Engineer: The binder covers a mostly helical surface of an HTH domain-containing protein from Nocardia, taking in both ends of the chain and part of a helix between them.

The target sequence is: MALTETKAKVLGALAESERRLTVRELSELTELSERVADQDAAELERSGLAQGNGRGYRITGAGRALASKPVYREYGR

The starting antibody Fv, numbered sequentially along each chain, is: VH: DVKLQESGGGLVQPGGSLKLSCAASGFTFSSYPMSWVRQTPEKRLEWVAYISKSGRSTYYPDTVKGRFTISRDNAKNTLYLQMNSLKEDTAMYYCARLDTSSLISVRFDVWGAGTTVTVSS VL: DIQMTQSPSSLSASLGGKVTITCKASQDIIKLLAWYQHKPGKGPRLLIHYASTLQPGIPSRFSGSGSGRDYSFSISNLEPEDIATYYCLQVYDLFTFGGGTKLEIK

In silico complex, binder last:
């Protein structure tokens, strides 16, 4: 199952951004479908790693710290 | 039925080398990162090596870095641990699968029964 | 490196009773903590991940809680099969186990 890879891509895109990203922008940056990008961002929000507001998502401080860690920063693990 | 089976443990002298194997079955081996974890004679559990599903990334704690090498052969469903320059490494060595279905909850969800390594002069 | 301090190191309790084990991390690990049961001759068994989420197939008498640096694990309605050593594991920055808690039932 490639769910970890898709969530790592979404977290990474949010960590590299200084601003909120729309689901469309996340989809474009991660090369995921909008449905998968939205599902992953919503799960990250439920875990406190992202924050959504109906227009898009931004990374939280906790999410940024996690994205820097060895296992979690790996693309395509 | 998901199964991991370690082999290759034994008695070695200090400074010696040993290679452990772990045979995986009942799941798609190439889809999972893997680790080696050991239990010392003092009953402490210590993580000793991590390898990504493709084999591209590995990590080690400082206690074994430079002496141990984790590798995998995805075509043979086998994980390996090459251990060199053995010293205070006596332990039961476990092969462990990482569940990566959620980024929030990386965890060792499947374990083998272990293989014993004894380093004795 | 993240250090995990687990207490107590050993515990004795009665059947049907409740025990609680704690782990303290040297820094905030944002609930990225698991609990394992280990019996001689077998590999460890995952009980709880993400501080409080039961692994499928694990009885609800096992529970976990906590956040930040401070985490707790409890077993209620103790049964003879619960005789084991229990370990916490942080998975935030690589992997560190706690020192373990040996549970005896008397």
């Amino acid at each position: 199952m490639a769910l970890t890879e898709t969530k790592a891509k979404v977290l990474g895109a949010l960590a590299e951004s200084e601003r909120r990203l729309t689901v469309r922008e996340l989809s474009e940056l991660t090369e995921l479908s909008e449905r998968v990008a939205d599902q992953d961002a919503a799960e990250l929000e439920r875990s406190g790693l992202a924050q959504g507001n109906g227009r898009g998502y931004r990374i939280t401080g906790a999410g940024r710290a996690l994205a820097s860690k060895p296992v979690y920063r790996e693309y395509g693990r | 039925d998901v199964k991991l089976q370690e082999s290759g443990g034994g008695l070695v002298q200090p400074g010696g080398s040993l290679k452990l194997s772990c045979a995986a079955s009942g799941f798609t081996f190439s889809s999972y990162p893997m680790s080696w974890v050991r239990q010392t004679p003092e009953k402490r559990l210590e993580w000793v090596a991590y390898i990504s599903k493709s084999g591209r990334s590995t990590y080690y704690p400082d206690t074994v870095k430079g002496r141990f090498t984790i590798s995998r052969d995805n075509a043979k469903n086998t994980l390996y641990l090459q251990m060199n320059s053995l010293k205070e490494d006596t332990a039961m060595y476990y092969c462990a699968r990482l569940d990566t279905s959620s980024l929030i909850s990386v965890r060792f969800d499947v374990w083998g029964a272990g293989t014993t390594v004894t380093v004795s002069s | 490196d993240i250090q995990m301090t687990q207490s107590p190191s050993s515990l004795s309790a009665s059947l049907g009773g409740k025990v609680t084990i704690t782990c303290k991390a040297s820094q905030d690990i944002i609930k990225l903590l698991a609990w394992y049961q280990h019996k001689p001759g077998k590999g460890p068994r995952l009980l709880i991940h993400y501080a409080s989420t039961l692994q499928p197939g694990i009885p609800s008498r096992f529970s976990g809680s906590g956040s930040g640096r401070d985490y707790s694990f409890s077993i209620s309605n103790l049964e003879p099969e619960d005789i084991a050593t229990y370990y916490c594991l942080q998975v935030y920055d690589l992997f560190t186990f706690g020192g373990g808690t040996k549970l005896e039932i008397k």

What kind of evidence do we have?

Analyst: All structures and changes in binding here come from computation, with nothing measured. Each trial is compared with the working design, the best one so far.

Engineer: The first trial is heavy-chain Tyr59Trp, in CDR-H2. The tyrosine rests on target Pro70 and hydrogen-bonds to its backbone. What happens?

Analyst: It is predicted to destabilize the complex greatly. No reliable binding arrangement emerges, perhaps because the larger indole cannot fit beside the proline.

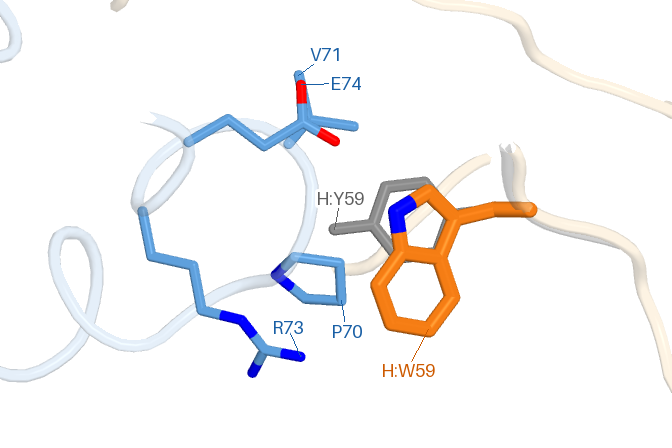
Heavy-chain Tyr59Trp laid onto the earlier pose near Pro70 and Glu74, with the old side chain gray, the new one orange and target residues blue. Dashes in these pictures mark polar contacts in a single prediction; the text follows the consensus of the predictions, so the two can differ.

Engineer: And heavy-chain Tyr59Phe, at that same Pro70 contact?

Analyst: Predicted stability is about the same, so tyrosine stays for now. Phenylalanine lies against target Pro70 and Glu74 without the hydrogen bond, suggesting that the ring matters more than its hydroxyl.

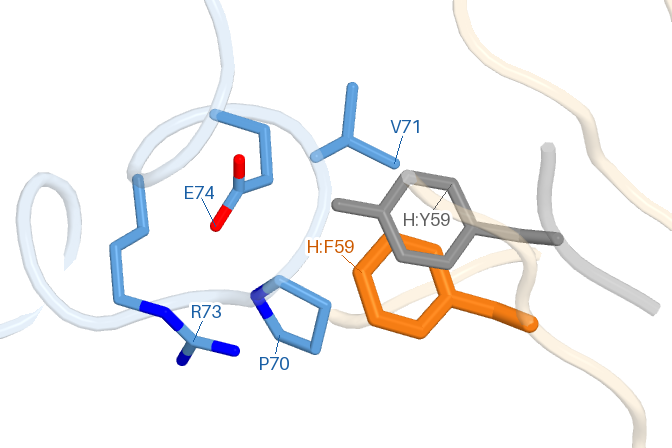
Heavy-chain Tyr59Phe beside target Pro70 and Glu74.

Engineer: Light-chain Leu32, in CDR-L1, leans on target Leu66. What does Leu32Ile do?

Analyst: A large destabilization is predicted, with no dependable model of the complex. Isoleucine is just as hydrophobic but branches nearer the backbone, so shape probably matters here.

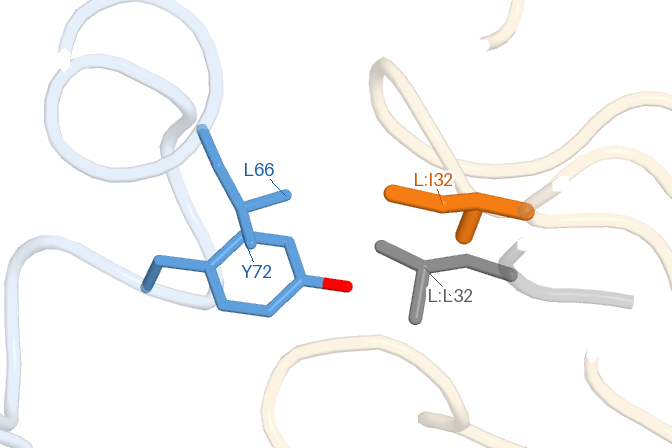
Light-chain Leu32Ile near target Leu66 and Tyr72.

Engineer: Heavy-chain Leu98, in CDR-H3, has no consistent target contact. How does Leu98Asp fare?

Analyst: It leaves predicted stability essentially unchanged and is not kept. The aspartate only grazes target Tyr75. Heavy-chain Arg107 gains a hydrogen bond to target Tyr72 while heavy-chain Tyr50 loses one to Glu74, so gains and losses may cancel.

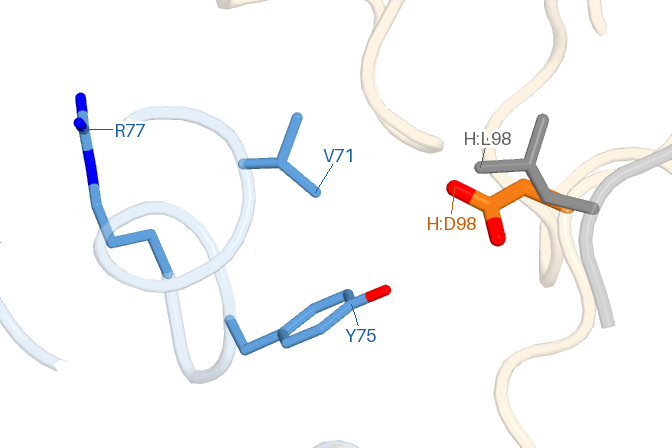
Heavy-chain Leu98Asp near target Val71, Tyr75 and Arg77.

Engineer: Further along that loop, heavy-chain Leu103 nestles against target Lys7, Ala8, Leu11 and Tyr72. What about Leu103Gln?

Analyst: This is predicted to stabilize the complex, and it enters the working design. Glutamine only brushes target Lys7 and Glu43, while heavy-chain Ile104 trades its Ser47 contact for Lys7. The loop may settle better with a polar residue near those charges, though the contacts alone do not explain the gain.

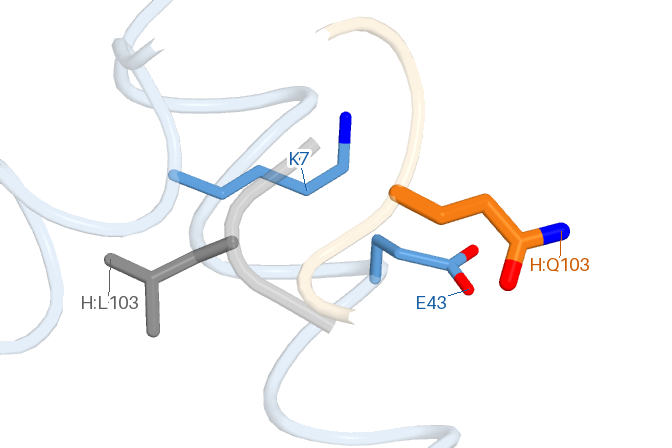
Heavy-chain Leu103Gln near target Lys7 and Glu43, with the old binder laid onto the new pose.

Engineer: Now heavy-chain Ser54Asp + Tyr59Phe, both in CDR-H2. The serine has no regular target partner, and the tyrosine holds Pro70. What is the result?

Analyst: Together they are predicted to stabilize the complex, and both are carried forward. Asp54 forms a salt bridge with target Arg77, despite lying near the like-charged Glu74. Phe59 stays on Pro70, and heavy-chain Ser52 gains contact with Glu74. Since Tyr59Phe was neutral earlier, the aspartate is a plausible source of the gain, but it is never tested alone.

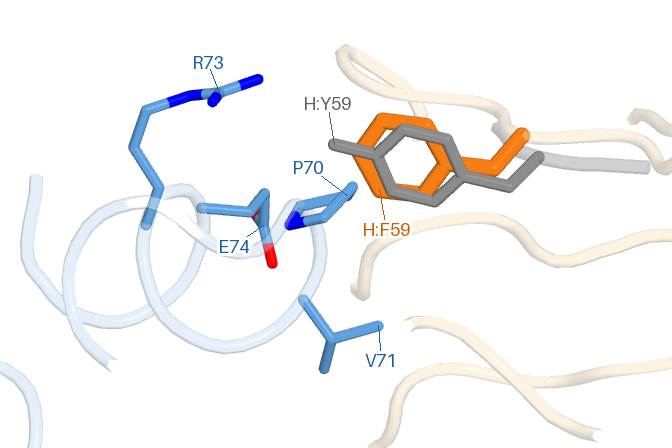
Heavy-chain Tyr59Phe, one of the two substitutions, near target Pro70 and Glu74.

Engineer: In CDR-H1, heavy-chain Pro33 sits against target Tyr75. What comes of Pro33Asn?

Analyst: The prediction is a more stable complex, so Asn33 joins the working design. It keeps the Tyr75 contact and adds a hydrogen bond to it, which proline's side chain cannot make. That probably helps, as may a new contact between light-chain Leu32 and target Tyr72.

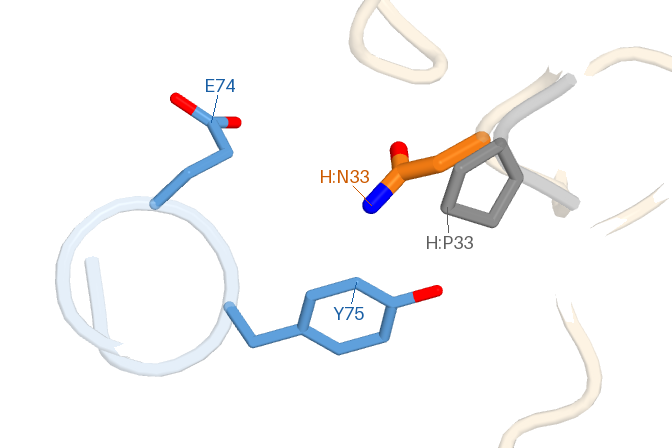
Heavy-chain Pro33Asn beside target Glu74 and Tyr75.

Engineer: Light-chain Asp93, in CDR-L3, touches target Lys69 and forms a salt bridge with it. What about Asp93Gly?

Analyst: It is predicted to destabilize the complex severely, leaving no trustworthy pose. Glycine gives up the charge pairing and may also loosen the loop.

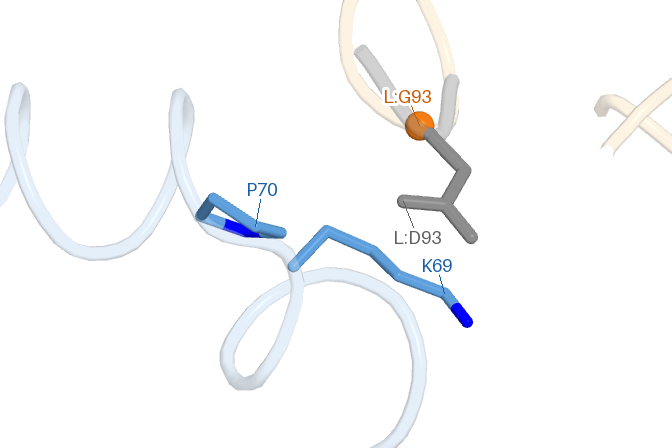
Light-chain Asp93Gly laid onto the earlier pose near target Lys69 and Pro70.

Engineer: Heavy-chain Ser101, in CDR-H3, hydrogen-bonds through its backbone to target Thr4. Does Ser101Asp change anything?

Analyst: Predicted stability hardly moves, and serine stays. The aspartate just skims target Leu3 and Thr4, while heavy-chain Ile104 leaves Ala8 for Leu49 and Leu66. The loop seems able to rearrange at little cost.

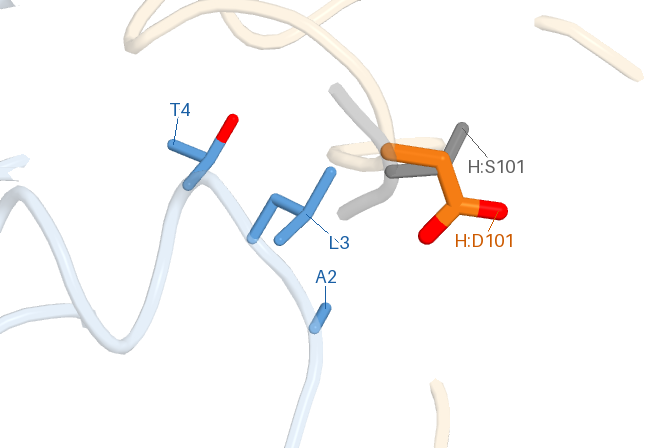
Heavy-chain Ser101Asp near target Ala2, Leu3 and Thr4.

Engineer: What about heavy-chain Asn33Gln, where the asparagine touches and hydrogen-bonds to target Tyr75?

Analyst: That is predicted to destabilize the complex. Glutamine still touches Tyr75, but the hydrogen bond goes, as does heavy-chain Thr100's contact with target Ala2. One extra methylene probably carries the amide out of position.

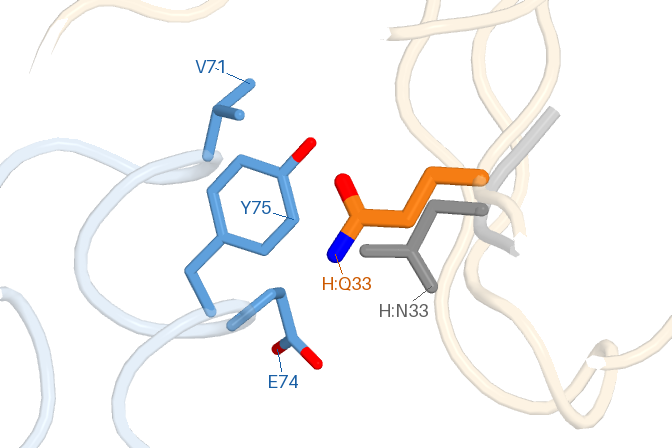
Heavy-chain Asn33Gln near target Val71, Glu74 and Tyr75.

Engineer: Take light-chain Asp93Tyr + Phe95Trp, in CDR-L3. The aspartate pairs with target Lys69, and the phenylalanine covers Val71. How do they do?

Analyst: The pair is predicted to destabilize the complex sharply, and no convincing arrangement is found. Removing the acid fits the glycine result, but the larger ring could also crowd Val71, so the blame cannot be assigned.

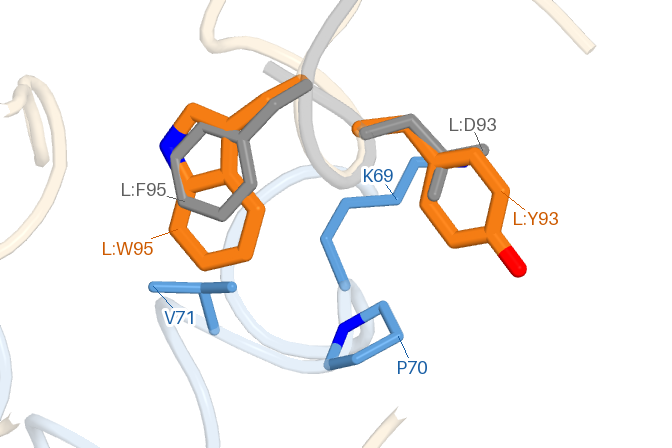
Light-chain Asp93Tyr + Phe95Trp laid onto the earlier pose near target Lys69, Pro70 and Val71.

Engineer: And heavy-chain Asn33Trp, again replacing the hydrogen-bonding partner of target Tyr75?

Analyst: Here the predicted destabilization is large, and the binder's placement becomes uncertain. A site that favors asparagine over glutamine probably has little room for an indole.

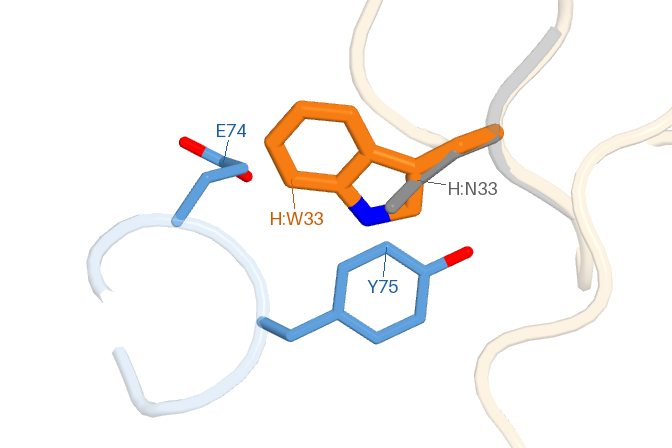
Heavy-chain Asn33Trp laid onto the earlier pose near target Glu74 and Tyr75.

Engineer: Heavy-chain Lys53, in CDR-H2, makes a salt bridge with target Glu5. What does Lys53Thr do?

Analyst: The complex is predicted to be much less stable. Threonine finds no lasting target contact, and heavy-chain Asn33 and Ser52 lose their packing against Tyr75 and Glu74, respectively. The long, positive lysine may anchor this whole side of the interface.

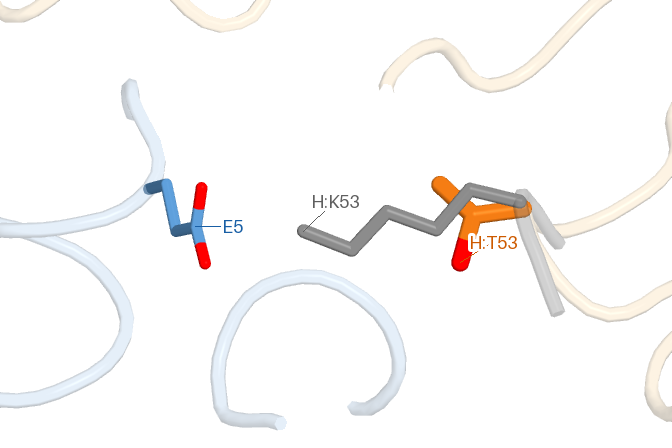
Heavy-chain Lys53Thr near target Glu5.

Engineer: Light-chain Leu94, in CDR-L3, lies against target Pro70. How about Leu94Gln?

Analyst: It is predicted to destabilize the complex strongly, with no well-defined pose. An amide may cover the proline ring poorly, although there are no contacts to confirm that.

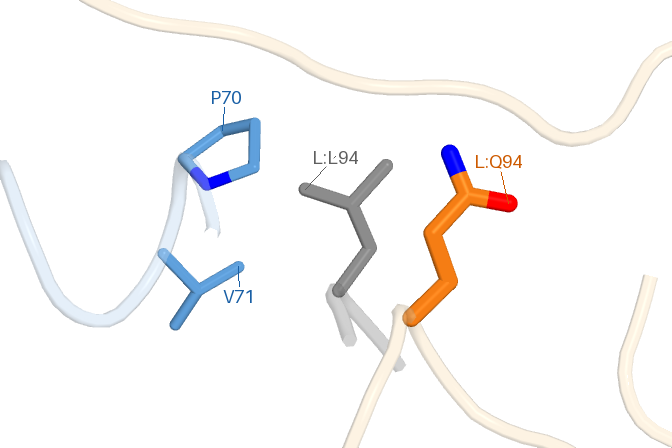
Light-chain Leu94Gln near target Pro70 and Val71.

Engineer: Consider heavy-chain Asn33Arg + Ile104Leu. The asparagine bonds to target Tyr75, and the isoleucine now contacts Lys7, Ala8 and Tyr72. What follows?

Analyst: A large loss of stability is predicted. Arg33 still touches Tyr75 but hydrogen-bonds to the Val71 backbone instead, and Leu104 moves to target Leu49. Heavy-chain Thr100 also loses its Ala2 contact and its backbone bond with Leu3. CDR-H3 appears to shift, and either substitution could be responsible.

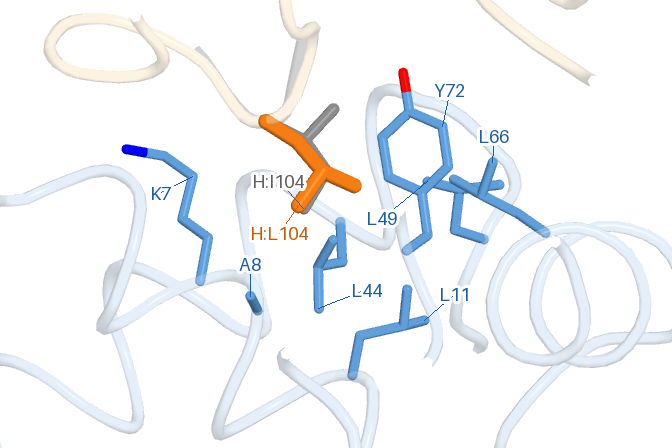
Heavy-chain Ile104Leu, one of the two substitutions, near target Lys7, Ala8, Leu49 and Tyr72.

Engineer: Heavy-chain Ser105, in CDR-H3, makes only glancing contact with target Thr4 and Tyr72. What about Ser105Asn?

Analyst: It is predicted to destabilize the complex greatly, and no credible pose results. Such faint contacts do not explain this, but the loop's shape may depend on a small residue here.

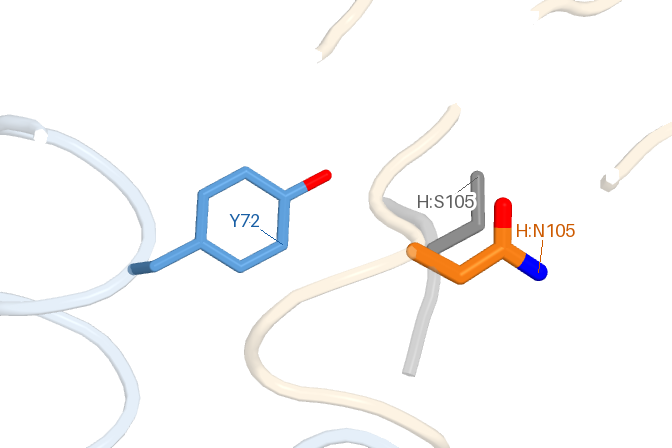
Heavy-chain Ser105Asn laid onto the earlier pose near target Tyr72.

Engineer: Heavy-chain Leu98 now grazes target Tyr75. What does Leu98Asp do in this working design?

Analyst: This time the predicted destabilization is large, with no reliable binding arrangement. The same substitution was neutral before, so the intervening changes may have left less tolerance for a charge near Tyr75.

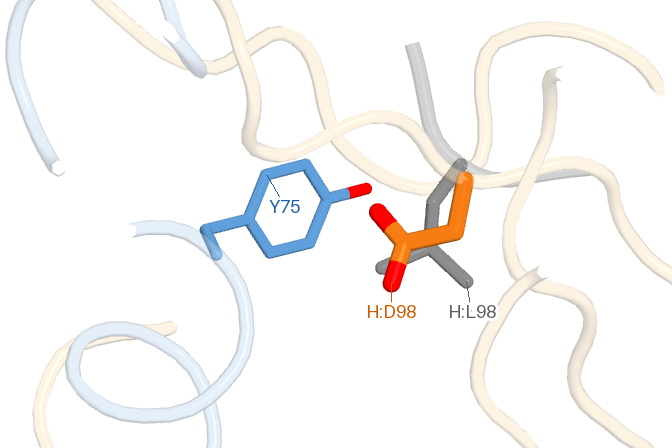
Heavy-chain Leu98Asp laid onto the earlier pose near target Tyr75.

Engineer: And heavy-chain Ser101Asp + light-chain Leu94Lys? The serine's backbone bonds to target Thr4, and the leucine meets Pro70.

Analyst: Predicted stability stays roughly level, and neither is kept. Asp101 again skims Leu3 and Thr4, while Lys94 retains the Pro70 contact. Lysine's long hydrocarbon stem may stand in for leucine in a way glutamine's shorter one cannot.

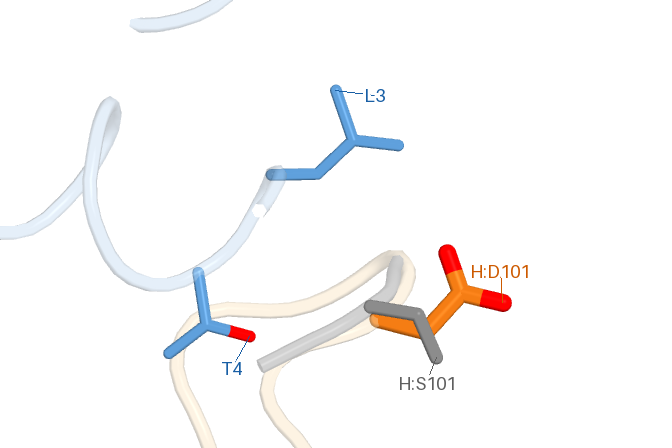
Heavy-chain Ser101Asp, one of the two substitutions, near target Leu3 and Thr4.

Engineer: Which design comes out best overall?

Analyst: The one with heavy-chain Pro33Asn + Ser54Asp + Tyr59Phe + Leu103Gln and the original light chain. It is predicted to form a far more stable complex than the start, with a confidently modelled interface. In that model, Asp54 no longer shows its salt bridge, and heavy-chain Ser57 hydrogen-bonds to target Arg77.

Its sequence is: VH: DVKLQESGGGLVQPGGSLKLSCAASGFTFSSYNMSWVRQTPEKRLEWVAYISKDGRSTFYPDTVKGRFTISRDNAKNTLYLQMNSLKEDTAMYYCARLDTSSQISVRFDVWGAGTTVTVSS VL: DIQMTQSPSSLSASLGGKVTITCKASQDIIKLLAWYQHKPGKGPRLLIHYASTLQPGIPSRFSGSGSGRDYSFSISNLEPEDIATYYCLQVYDLFTFGGGTKLEIK

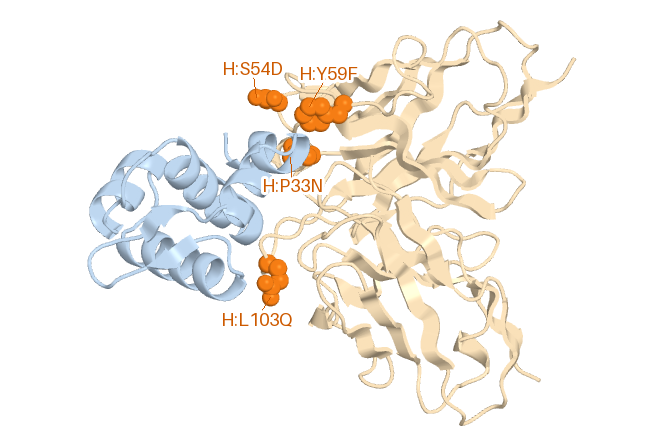
The whole final complex, with the target pale blue, the binder pale orange and side chains that differ from the start as orange spheres.

Engineer: So what does this target want from a binder?

Analyst: The predictions favor close-fitting cover of the target from Leu66 to Tyr75. That means light-chain Leu32 on Leu66 and Tyr72, a side chain with enough hydrocarbon at light-chain 94 on Pro70, and light-chain Phe95 on Val71. Heavy-chain 59 suits phenylalanine or tyrosine, and heavy-chain 33 suits a short amide that bonds to Tyr75.

They also favor two charge pairs: heavy-chain Lys53 with target Glu5, and light-chain Asp93 with target Lys69. In CDR-H3, the preferred arrangement has backbone hydrogen bonds to target Leu3 and Thr4, polar Gln103, Ile104 against Lys7, Ala8 and Tyr72, and a small residue at 105.

They argue against breaking either salt bridge, putting tryptophan at heavy-chain 59, going larger than asparagine at heavy-chain 33, or placing isoleucine at light-chain 32, glutamine at light-chain 94 or, in the improved design, an acid at heavy-chain 98.